Editing a nanobody against an archaeal RelE/ParE family toxin

A helical lysine stands out at this site, with nonpolar side chains close by and acidic and aromatic groups of the starting nanobody gathered around it. It belongs to the target, an archaeal type II toxin-antitoxin system toxin of the RelE/ParE family. All structures and outcomes here are computed, and none has been measured in an experiment.

Target sequence: MVIVEFDSIFEKKITRIKDSSLKDKLKKQIKKIVDNPKIGKPMKHERKNTREIYIRPFRLSYAFIELEDVLVFLDFYHKDKQ

Starting nanobody (VHH): QVQLVQSGGGLVQAGGSLRLSCAASVRIFDFYTMGWYRQAPGKQRELVADIEDDDKTNYADSGKGRFTISRDNAKNTVYLQMNRLKPEDTAVYYCHAKNEFSPGQQAWGQGTQVTVSS

Predicted complex (target, then binder):
């Protein structure tokens, strides 16, 4: 069973979501990632070891530290604001 | 770590009502299933009611129809309204929080005594 952590940036972003449909989609994706941490698109270079899942128009950013079996949810941001 | 602060409770005559409250010190309250458990002397702790992160409610048979669980996500607070109380409802009531998106993360409140006299 993976250990799940939430970065403070991620927490701040998701507490601002007022759209219940978007929040439900986010929750579903988090559960899928917890069940299968490698489903997100792996990132390159300075964001190496992080992955993203697309929840249009937003992206859910996380890291999976495989050796320690730890997931860290990092950010939730609009695709135009990388 | 999640901290749960309970309020309410006390002594009430049979047929009376009480409202229990529990405030959670968390940032993402709507990730949590909140619940109320109770423990009478010599008995195991048992579920009374819970309200899931998507607001689905579940009630134990002993309080069904008399007890109502609700949550106020703006105040990070869960409530248990207990009506038509019976002496057999006498117990210590515990608030419980479980993060549905972080396996194993849960917490208990300090407990509050509810005593129902005949």
């Amino acid at each position: 069973m993976v250990i799940v952590e939430f970065d403070s940036i991620f927490e701040k972003k998701i507490t601002r979501i007022k759209d219940s449909s978007l929040k439900d989609k986010l929750k579903k994706q988090i559960k899928k990632i917890v069940d299968n941490p490698k489903i997100g698109k792996p990132m390159k270079h300075e964001r190496k070891n992080t992955r993203e899942i697309y929840i249009r128009p937003f992206r859910l950013s996380y890291a999976f530290i495989e050796l320690e079996d730890v997931l860290v949810f990092l950010d939730f941001y609009h695709k135009d604001k990388q | 770590q999640v901290q749960l602060v309970q309020s309410g409770g006390g002594l009430v005559q049979a047929g009376g009502s009480l409202r229990l409250s529990c405030a959670a010190s968390v940032r993402i309250f709507d990730f949590y299933t909140m619940g109320w458990y109770r423990q009478a002397p010599g008995k195991q702790r048992e579920l009374v009611a819970d309200i899931e992160d998507d607001d689905k409610t579940n009630y134990a048979d002993s309080g069904k129809g008399r007890f109502t669980i609700s949550r106020d996500n703006a105040k990070n607070t869960v409530y248990l309204q207990m009506n038509r109380l019976k002496p057999e409802d006498t117990a210590v009531y515990y608030c419980h929080a479980k993060n549905e998106f972080s396996p194993g993360q849960q917490a208990w409140g300090q407990g509050t005594q509810v005593t129902v006299s005949s």

Numbering runs sequentially along each chain and follows no antibody scheme. The lysine is target Lys27. The site also takes in the helical residues Glu11, Ile14, Lys23, Ile30, Lys31 and Val34, and a strand carrying Val4 and Phe6. The binder meets it with all three of its variable loops, CDR1, CDR2 and CDR3. Each step makes one edit to the reference, meaning the best design so far, which is initially the starting nanobody.

Step 1. Problem: Binder Asn99, in CDR3, only grazes target Phe6. Does Asn99→Leu send predicted binding up, down or flat? Solution: Down, and the edit is dropped. The variant cannot be placed on the target with confidence. Leucine beside an aromatic ring is chemically reasonable, and the contacts do not explain why it fares worse in this sequence.

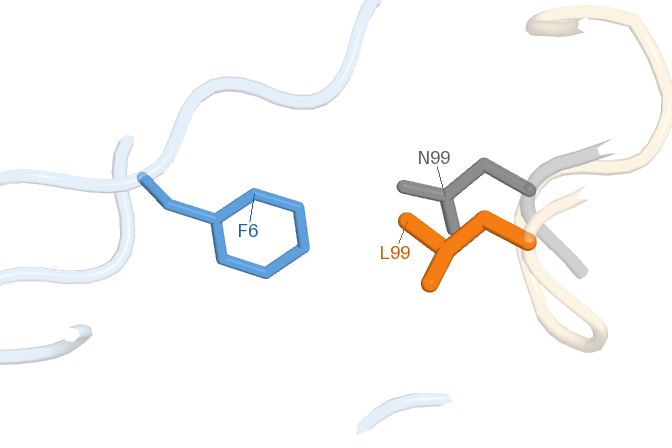
Asn99→Leu beside target Phe6, with the old side chain gray, the new one orange and target residues blue, as in all the close-ups. Throughout, dashed lines are the polar contacts of just the one model drawn; some don't hold up in repeat predictions, and the text doesn't count them.

Step 2. Problem: Binder Ile28, in CDR1, rests against target Glu11 and Ile14. If the budget covers only predicted improvements, does Ile28→Leu qualify? Solution: It doesn't; predicted binding falls sharply, and no reliable pose emerges. The two side chains are equal in size and both nonpolar, so shape probably matters: isoleucine branches next to the backbone, leucine one carbon farther out.

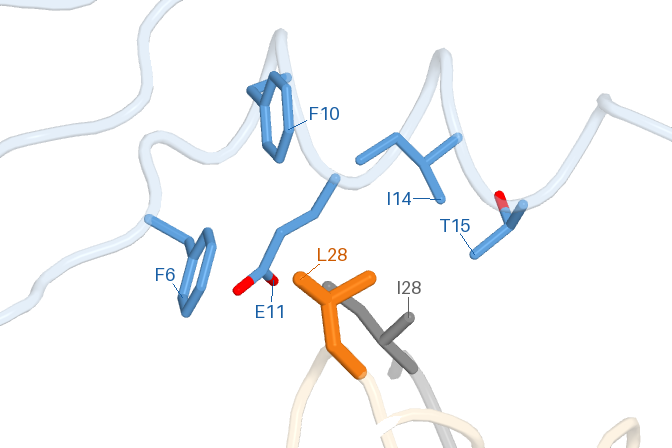
Ile28→Leu with target Phe6, Glu11, Ile14 and Thr15.

Step 3. Problem: Binder Phe31, in CDR1, nestles among target Phe6, Ile14, Lys27 and Ile30. Is Phe31→Tyr expected to bind worse? Solution: Yes, far worse, and its placement is uncertain. Tyrosine keeps the ring but adds a hydroxyl. This largely nonpolar pocket may offer that group neither room nor a hydrogen-bond partner.

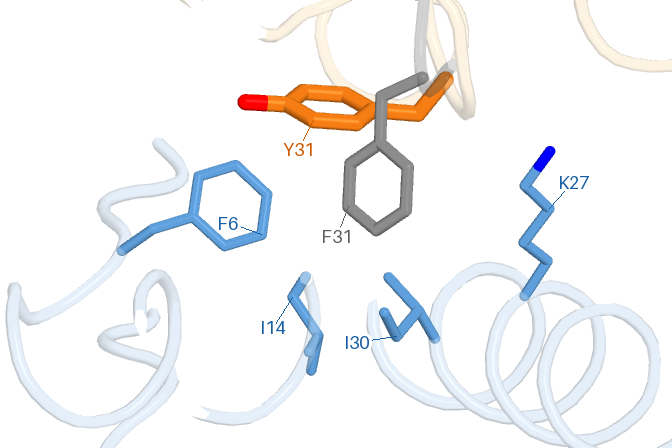
Phe31→Tyr laid onto the reference pose, with target Phe6, Ile14, Lys27 and Ile30.

Step 4. Problem: Binder Arg27, in CDR1, lies against target Glu11. Under Arg27→Lys, is predicted binding up, down or flat? Solution: Flat, so the reference keeps its arginine. The binder's new lysine also lies against Glu11. Both side chains are long and positive, which probably makes either a suitable neighbour for the glutamate.

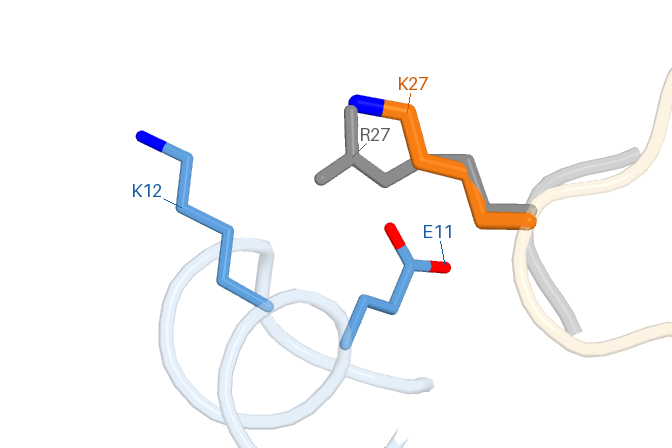
Binder Arg27→Lys with target Glu11 and Lys12.

Step 5. Problem: Binder Asp53, in CDR2, forms a salt bridge with target Lys27. Does Asp53→Val earn a place in a budget reserved for predicted gains? Solution: It doesn't; predicted binding goes down, and the complex is no longer modelled with confidence. Valine has no charge to offer the lysine, so loss of the ion pair is the likely cause.

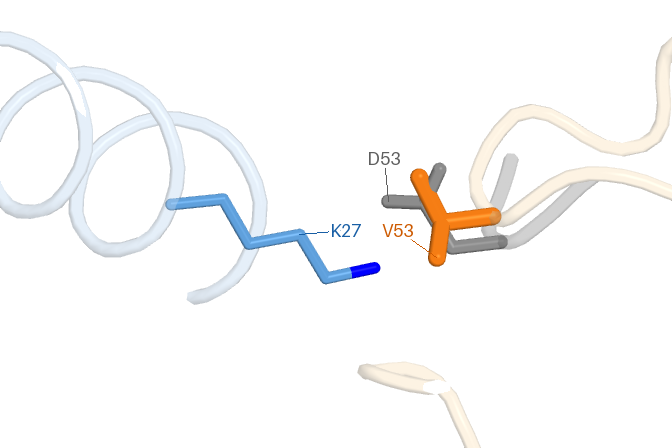
Asp53→Val beside target Lys27.

Step 6. Problem: Binder Ser102, in CDR3, sits against Val4 on the target's strand. Is Ser102→Pro predicted to bind worse? Solution: Yes, much worse, with no dependable pose. Proline removes both the hydroxyl and the backbone NH, and it restricts backbone angles. Placed directly before binder Pro103, it may lock the loop into a shape that suits the strand poorly.

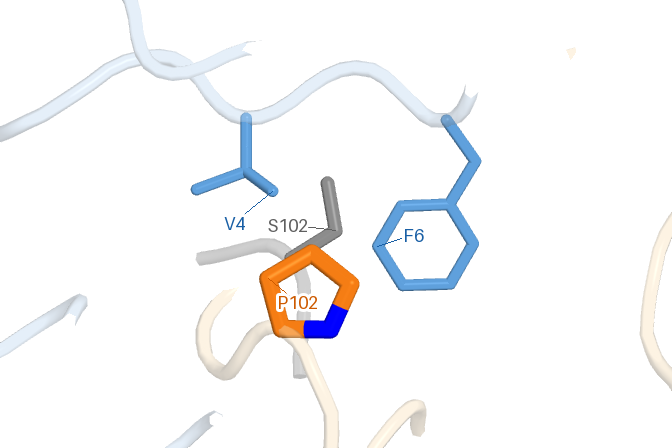
Ser102→Pro with target Val4 and Phe6.

Step 7. Problem: The ring of binder Phe31 touches target Phe6, Ile14, Lys27 and Ile30. Does Phe31→Leu move predicted binding up, down or not at all? Solution: Down, by a long way, and the binder's position is left in doubt. Leucine is nonpolar but smaller and not flat, so it probably cannot reach around the pocket as the ring does.

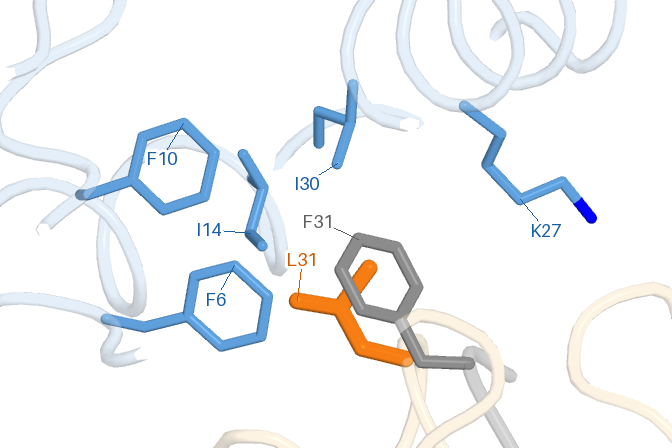
Phe31→Leu with target Phe6, Phe10, Ile14, Lys27 and Ile30.

Step 8. Problem: Binder Ile28 leans on target Glu11 and Ile14. With funds only for variants expected to bind better, does Ile28→Arg qualify? Solution: It doesn't; predicted binding drops steeply, and no trustworthy arrangement is found. Arginine could in principle pair with Glu11, but a long, charged chain is probably a poor substitute for compact hydrocarbon against Ile14.

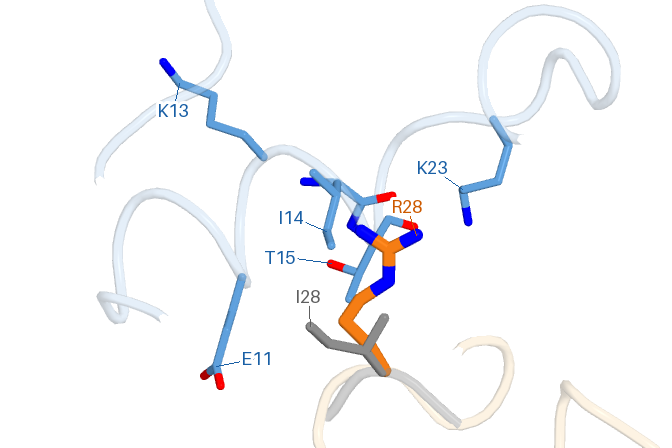
Ile28→Arg laid onto the reference pose, with target Glu11, Ile14, Thr15 and Lys23.

Step 9. Problem: Binder Phe101, in CDR3, presses against target Lys27, Ile30 and Lys31. Is Phe101→Pro going to bind worse in the prediction? Solution: Yes, far worse, and the variant has no secure placement. Lysine side chains have hydrocarbon stems on which a ring can lie. Proline is probably too short to cover them and Ile30, and it may also distort the loop.

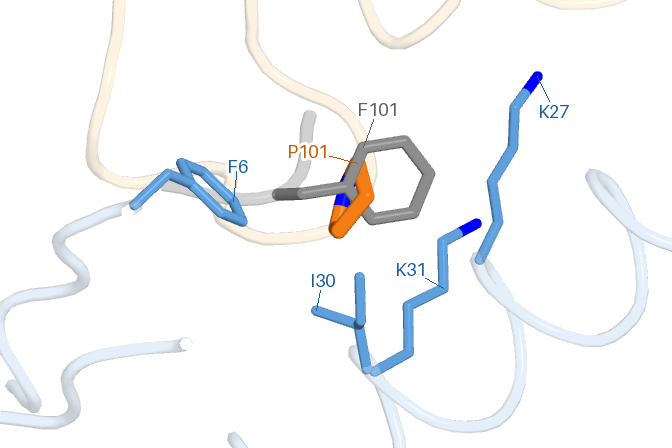
Phe101→Pro with target Phe6, Lys27, Ile30 and Lys31.

Step 10. Problem: Binder Asp30, in CDR1, makes a salt bridge with target Lys23 and a backbone hydrogen bond to target Lys27. Up, down or flat: what does Asp30→Ser do to predicted binding? Solution: Down, with an uncertain pose. Serine can still form hydrogen bonds, but it is neutral, which suggests that negative charge is valuable beside these lysines.

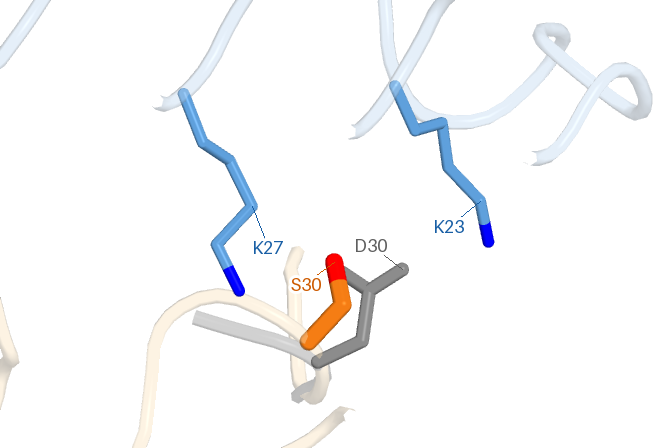
Asp30→Ser with target Lys23 and Lys27.

Step 11. Problem: Binder Phe101 covers target Ile30 and the flanking Lys27 and Lys31. Is Phe101→Asp worth funding if only predicted improvements count? Solution: It isn't; predicted binding falls heavily, and no convincing complex appears. An acid near lysines looks attractive on charge alone. The likely cost is that aspartate gives up a broad nonpolar surface and brings a carboxylate close to Ile30.

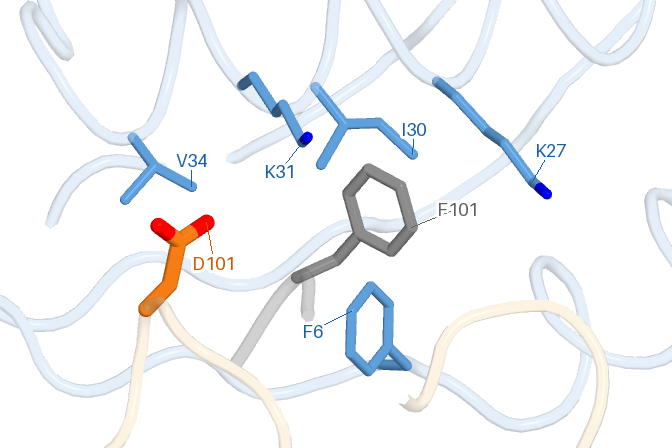
Phe101→Asp laid onto the reference pose, with target Lys27, Ile30, Lys31 and Val34.

Step 12. Problem: Binder Ile28 contacts Glu11 and Ile14 on a target helix. Is Ile28→Trp expected to bind worse? Solution: Yes, by a wide margin, and it cannot be positioned reliably. Tryptophan offers more nonpolar surface, but its rigid double ring is probably hard to fit in a place where even leucine is a poor match.

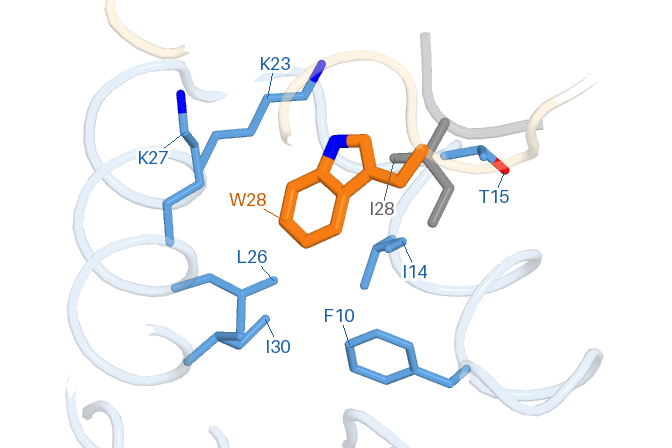
Ile28→Trp with target Phe10, Ile14, Thr15, Lys23 and Lys27.

Step 13. Problem: Binder Ile28 still meets target Glu11 and Ile14 in the reference. Does Ile28→Phe take predicted binding up, take it down or leave it flat? Solution: Far down, again without a credible pose. Leucine, arginine, tryptophan and phenylalanine all lack isoleucine's branch next to the backbone. That shape may be needed to fit the helix or to hold CDR1 in place.

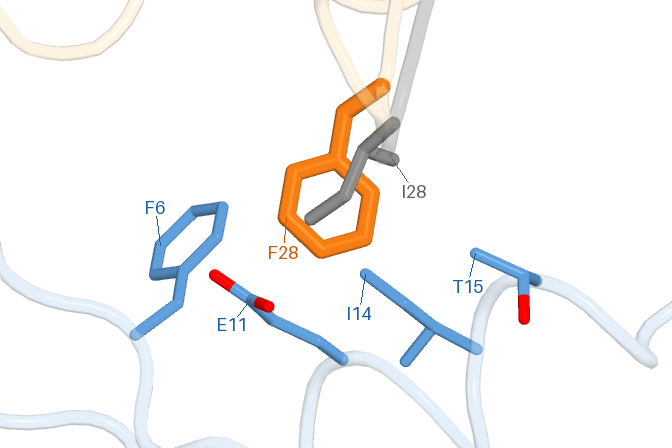
Ile28→Phe with target Phe6, Glu11, Ile14 and Thr15.

Step 14. Problem: Binder Phe31 occupies the space between target Phe6, Ile14, Lys27 and Ile30. Does Phe31→Val qualify for a budget limited to predicted gains? Solution: It doesn't; predicted binding is much weaker, and the pose is doubtful. Valine is smaller even than leucine and probably leaves much of the pocket empty.

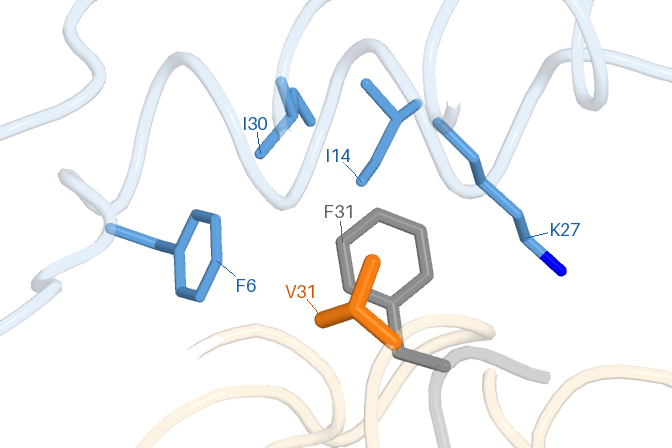
Phe31→Val with target Phe6, Ile14, Lys27 and Ile30.

Step 15. Problem: The small side chain of binder Ser102 abuts target Val4. Is Ser102→Asn predicted to bind worse? Solution: Yes, worse, so serine stays. Asparagine makes a hydrogen bond to the backbone of Val4 in place of the serine's close packing. The larger amide may fit less neatly against the strand, and a new hydrogen bond does not guarantee a better design.

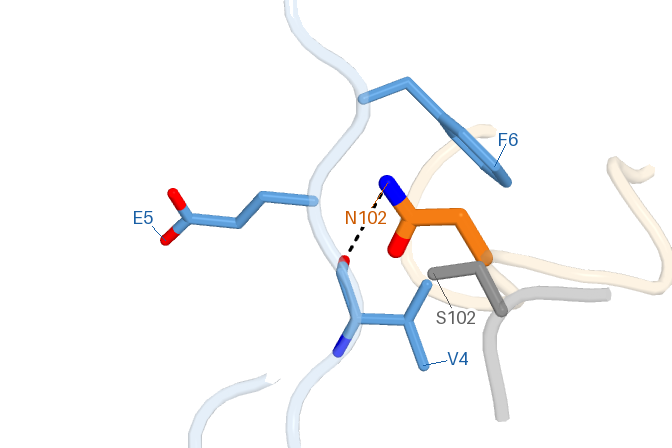
Ser102→Asn with target Val4, Glu5 and Phe6.

Step 16. Problem: Binder Phe31 is bordered by target Phe6, Ile14, Ile30 and Lys27. With Phe31→Glu, is predicted binding up, down or flat? Solution: Sharply down, and no well-defined pose results. Despite the nearby lysine, burying a carboxylate among nonpolar groups is probably costly. Taken with tyrosine, leucine and valine, this points to a pocket suited to an unsubstituted aromatic ring.

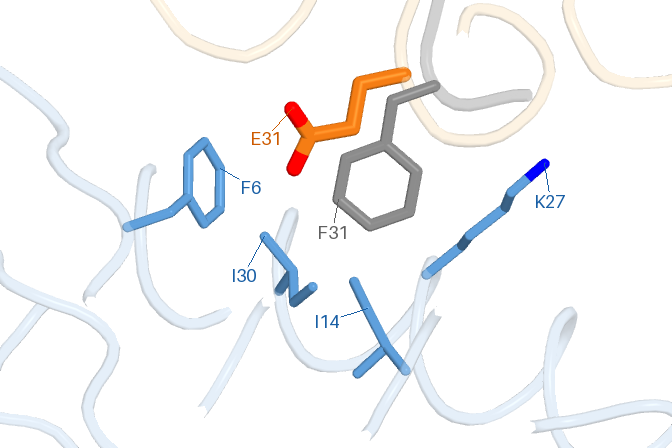
Phe31→Glu laid onto the reference pose, with target Phe6, Ile14, Lys27 and Ile30.

Step 17. Problem: Binder Glu100, in CDR3, only brushes target Lys31. If there is money only for predicted improvements, does Glu100→Met qualify? Solution: It qualifies; predicted binding goes up, and this variant becomes the reference. Methionine settles against target Lys27. Its flexible, nonpolar chain probably gains more along the lysine's stem than the glutamate gains from its marginal contact with Lys31.

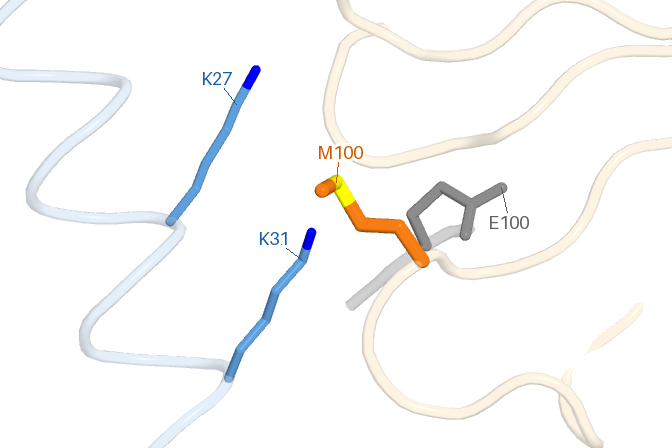
Glu100→Met with target Lys27 and Lys31.

Step 18. Problem: In the reference, which now carries Met100, binder Asn99 makes only glancing contact with target Phe6. Is Asn99→Leu expected to bind worse here? Solution: No, better, and the reference now holds both edits. Leucine fits against target Val4 and Phe6, giving the strand a nonpolar partner. The same edit loses in step 1, and the only difference in sequence is at position 100. Methionine may settle CDR3 so that leucine can make these contacts.

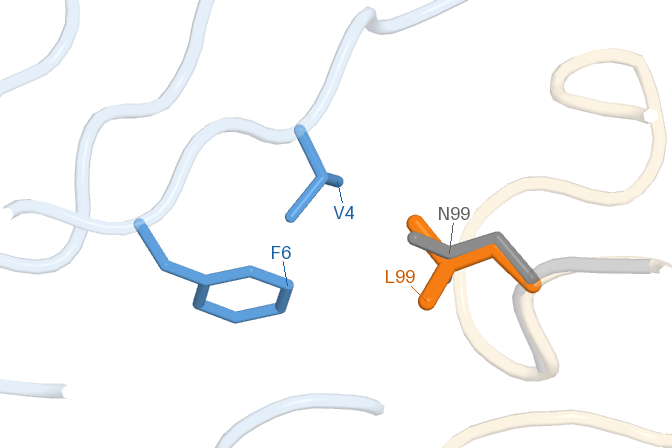
Asn99→Leu with target Val4 and Phe6.

Step 19. Problem: In this reference, binder Phe101 touches target Phe6, Lys27, Ile30 and Lys31. Does Phe101→Leu send predicted binding up, down or flat? Solution: Far down, so phenylalanine stays. Leucine retains only the contact with Lys31. Binder Ile28 gains a contact with target Phe6, but binder Arg27 no longer rests on target Glu11, binder Asp30 loses its salt bridge to target Lys27, and binder Gln105 comes off target Ile3. The ring therefore seems to help seat the whole interface.

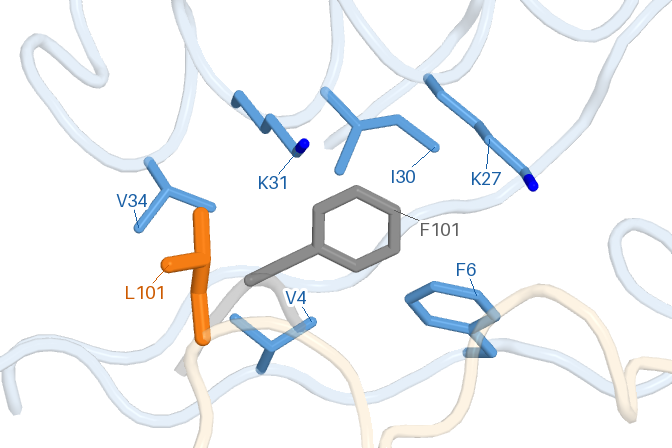
Phe101→Leu with target Val4, Phe6, Lys27, Ile30, Lys31 and Val34.

The best design overall is the one from step 18, carrying Glu100→Met and Asn99→Leu. It is predicted to bind far better than the starting nanobody, and its interface is modelled with confidence.

Final sequence: QVQLVQSGGGLVQAGGSLRLSCAASVRIFDFYTMGWYRQAPGKQRELVADIEDDDKTNYADSGKGRFTISRDNAKNTVYLQMNRLKPEDTAVYYCHAKLMFSPGQQAWGQGTQVTVSS

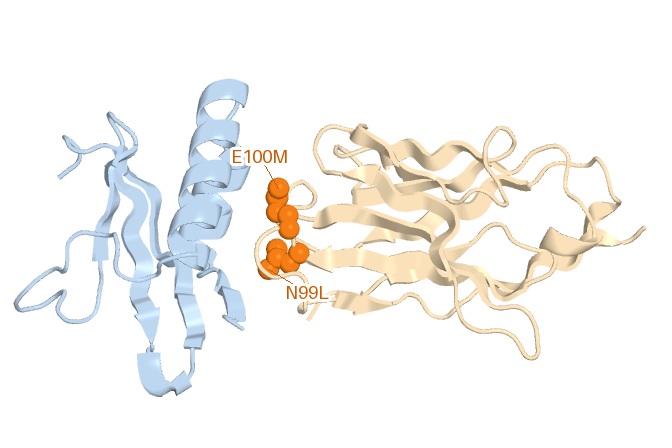
The whole final complex, with the target pale blue, the binder pale orange and the side chains that differ from the start shown as orange spheres.

On this target, the predictions favor a closely fitted nonpolar core. Binder Phe31 and Phe101 both reach target Phe6, Lys27 and Ile30, while binder Ile28 covers target Glu11 and Ile14. Every replacement tried at these three positions brings a large predicted loss, even conservative ones. Keep the two phenyl rings and the isoleucine, and avoid smaller, charged or bulkier substitutes.

Around that core, the predictions favor complementary charge: binder Asp30 pairing with target Lys23 and Lys27, and binder Asp53 with target Lys27. Neutral replacements fare worse at both positions. Binder Arg27 forms a salt bridge with target Glu11 in the final model, although lysine does about as well in the starting design. Target Lys27 thus appears to want two kinds of partner, acids for its charged tip and nonpolar groups for its stem.

In the rest of CDR3, the predictions favor methionine at binder position 100 against target Lys27 and, with that in place, leucine at 99 against target Val4 and Phe6. Along the strand, binder Ser102 and Gln105 hydrogen-bond to the backbone of target Val2 and Val4, respectively, though Gln105 is untested. At position 102, keep the small serine and avoid asparagine and especially proline.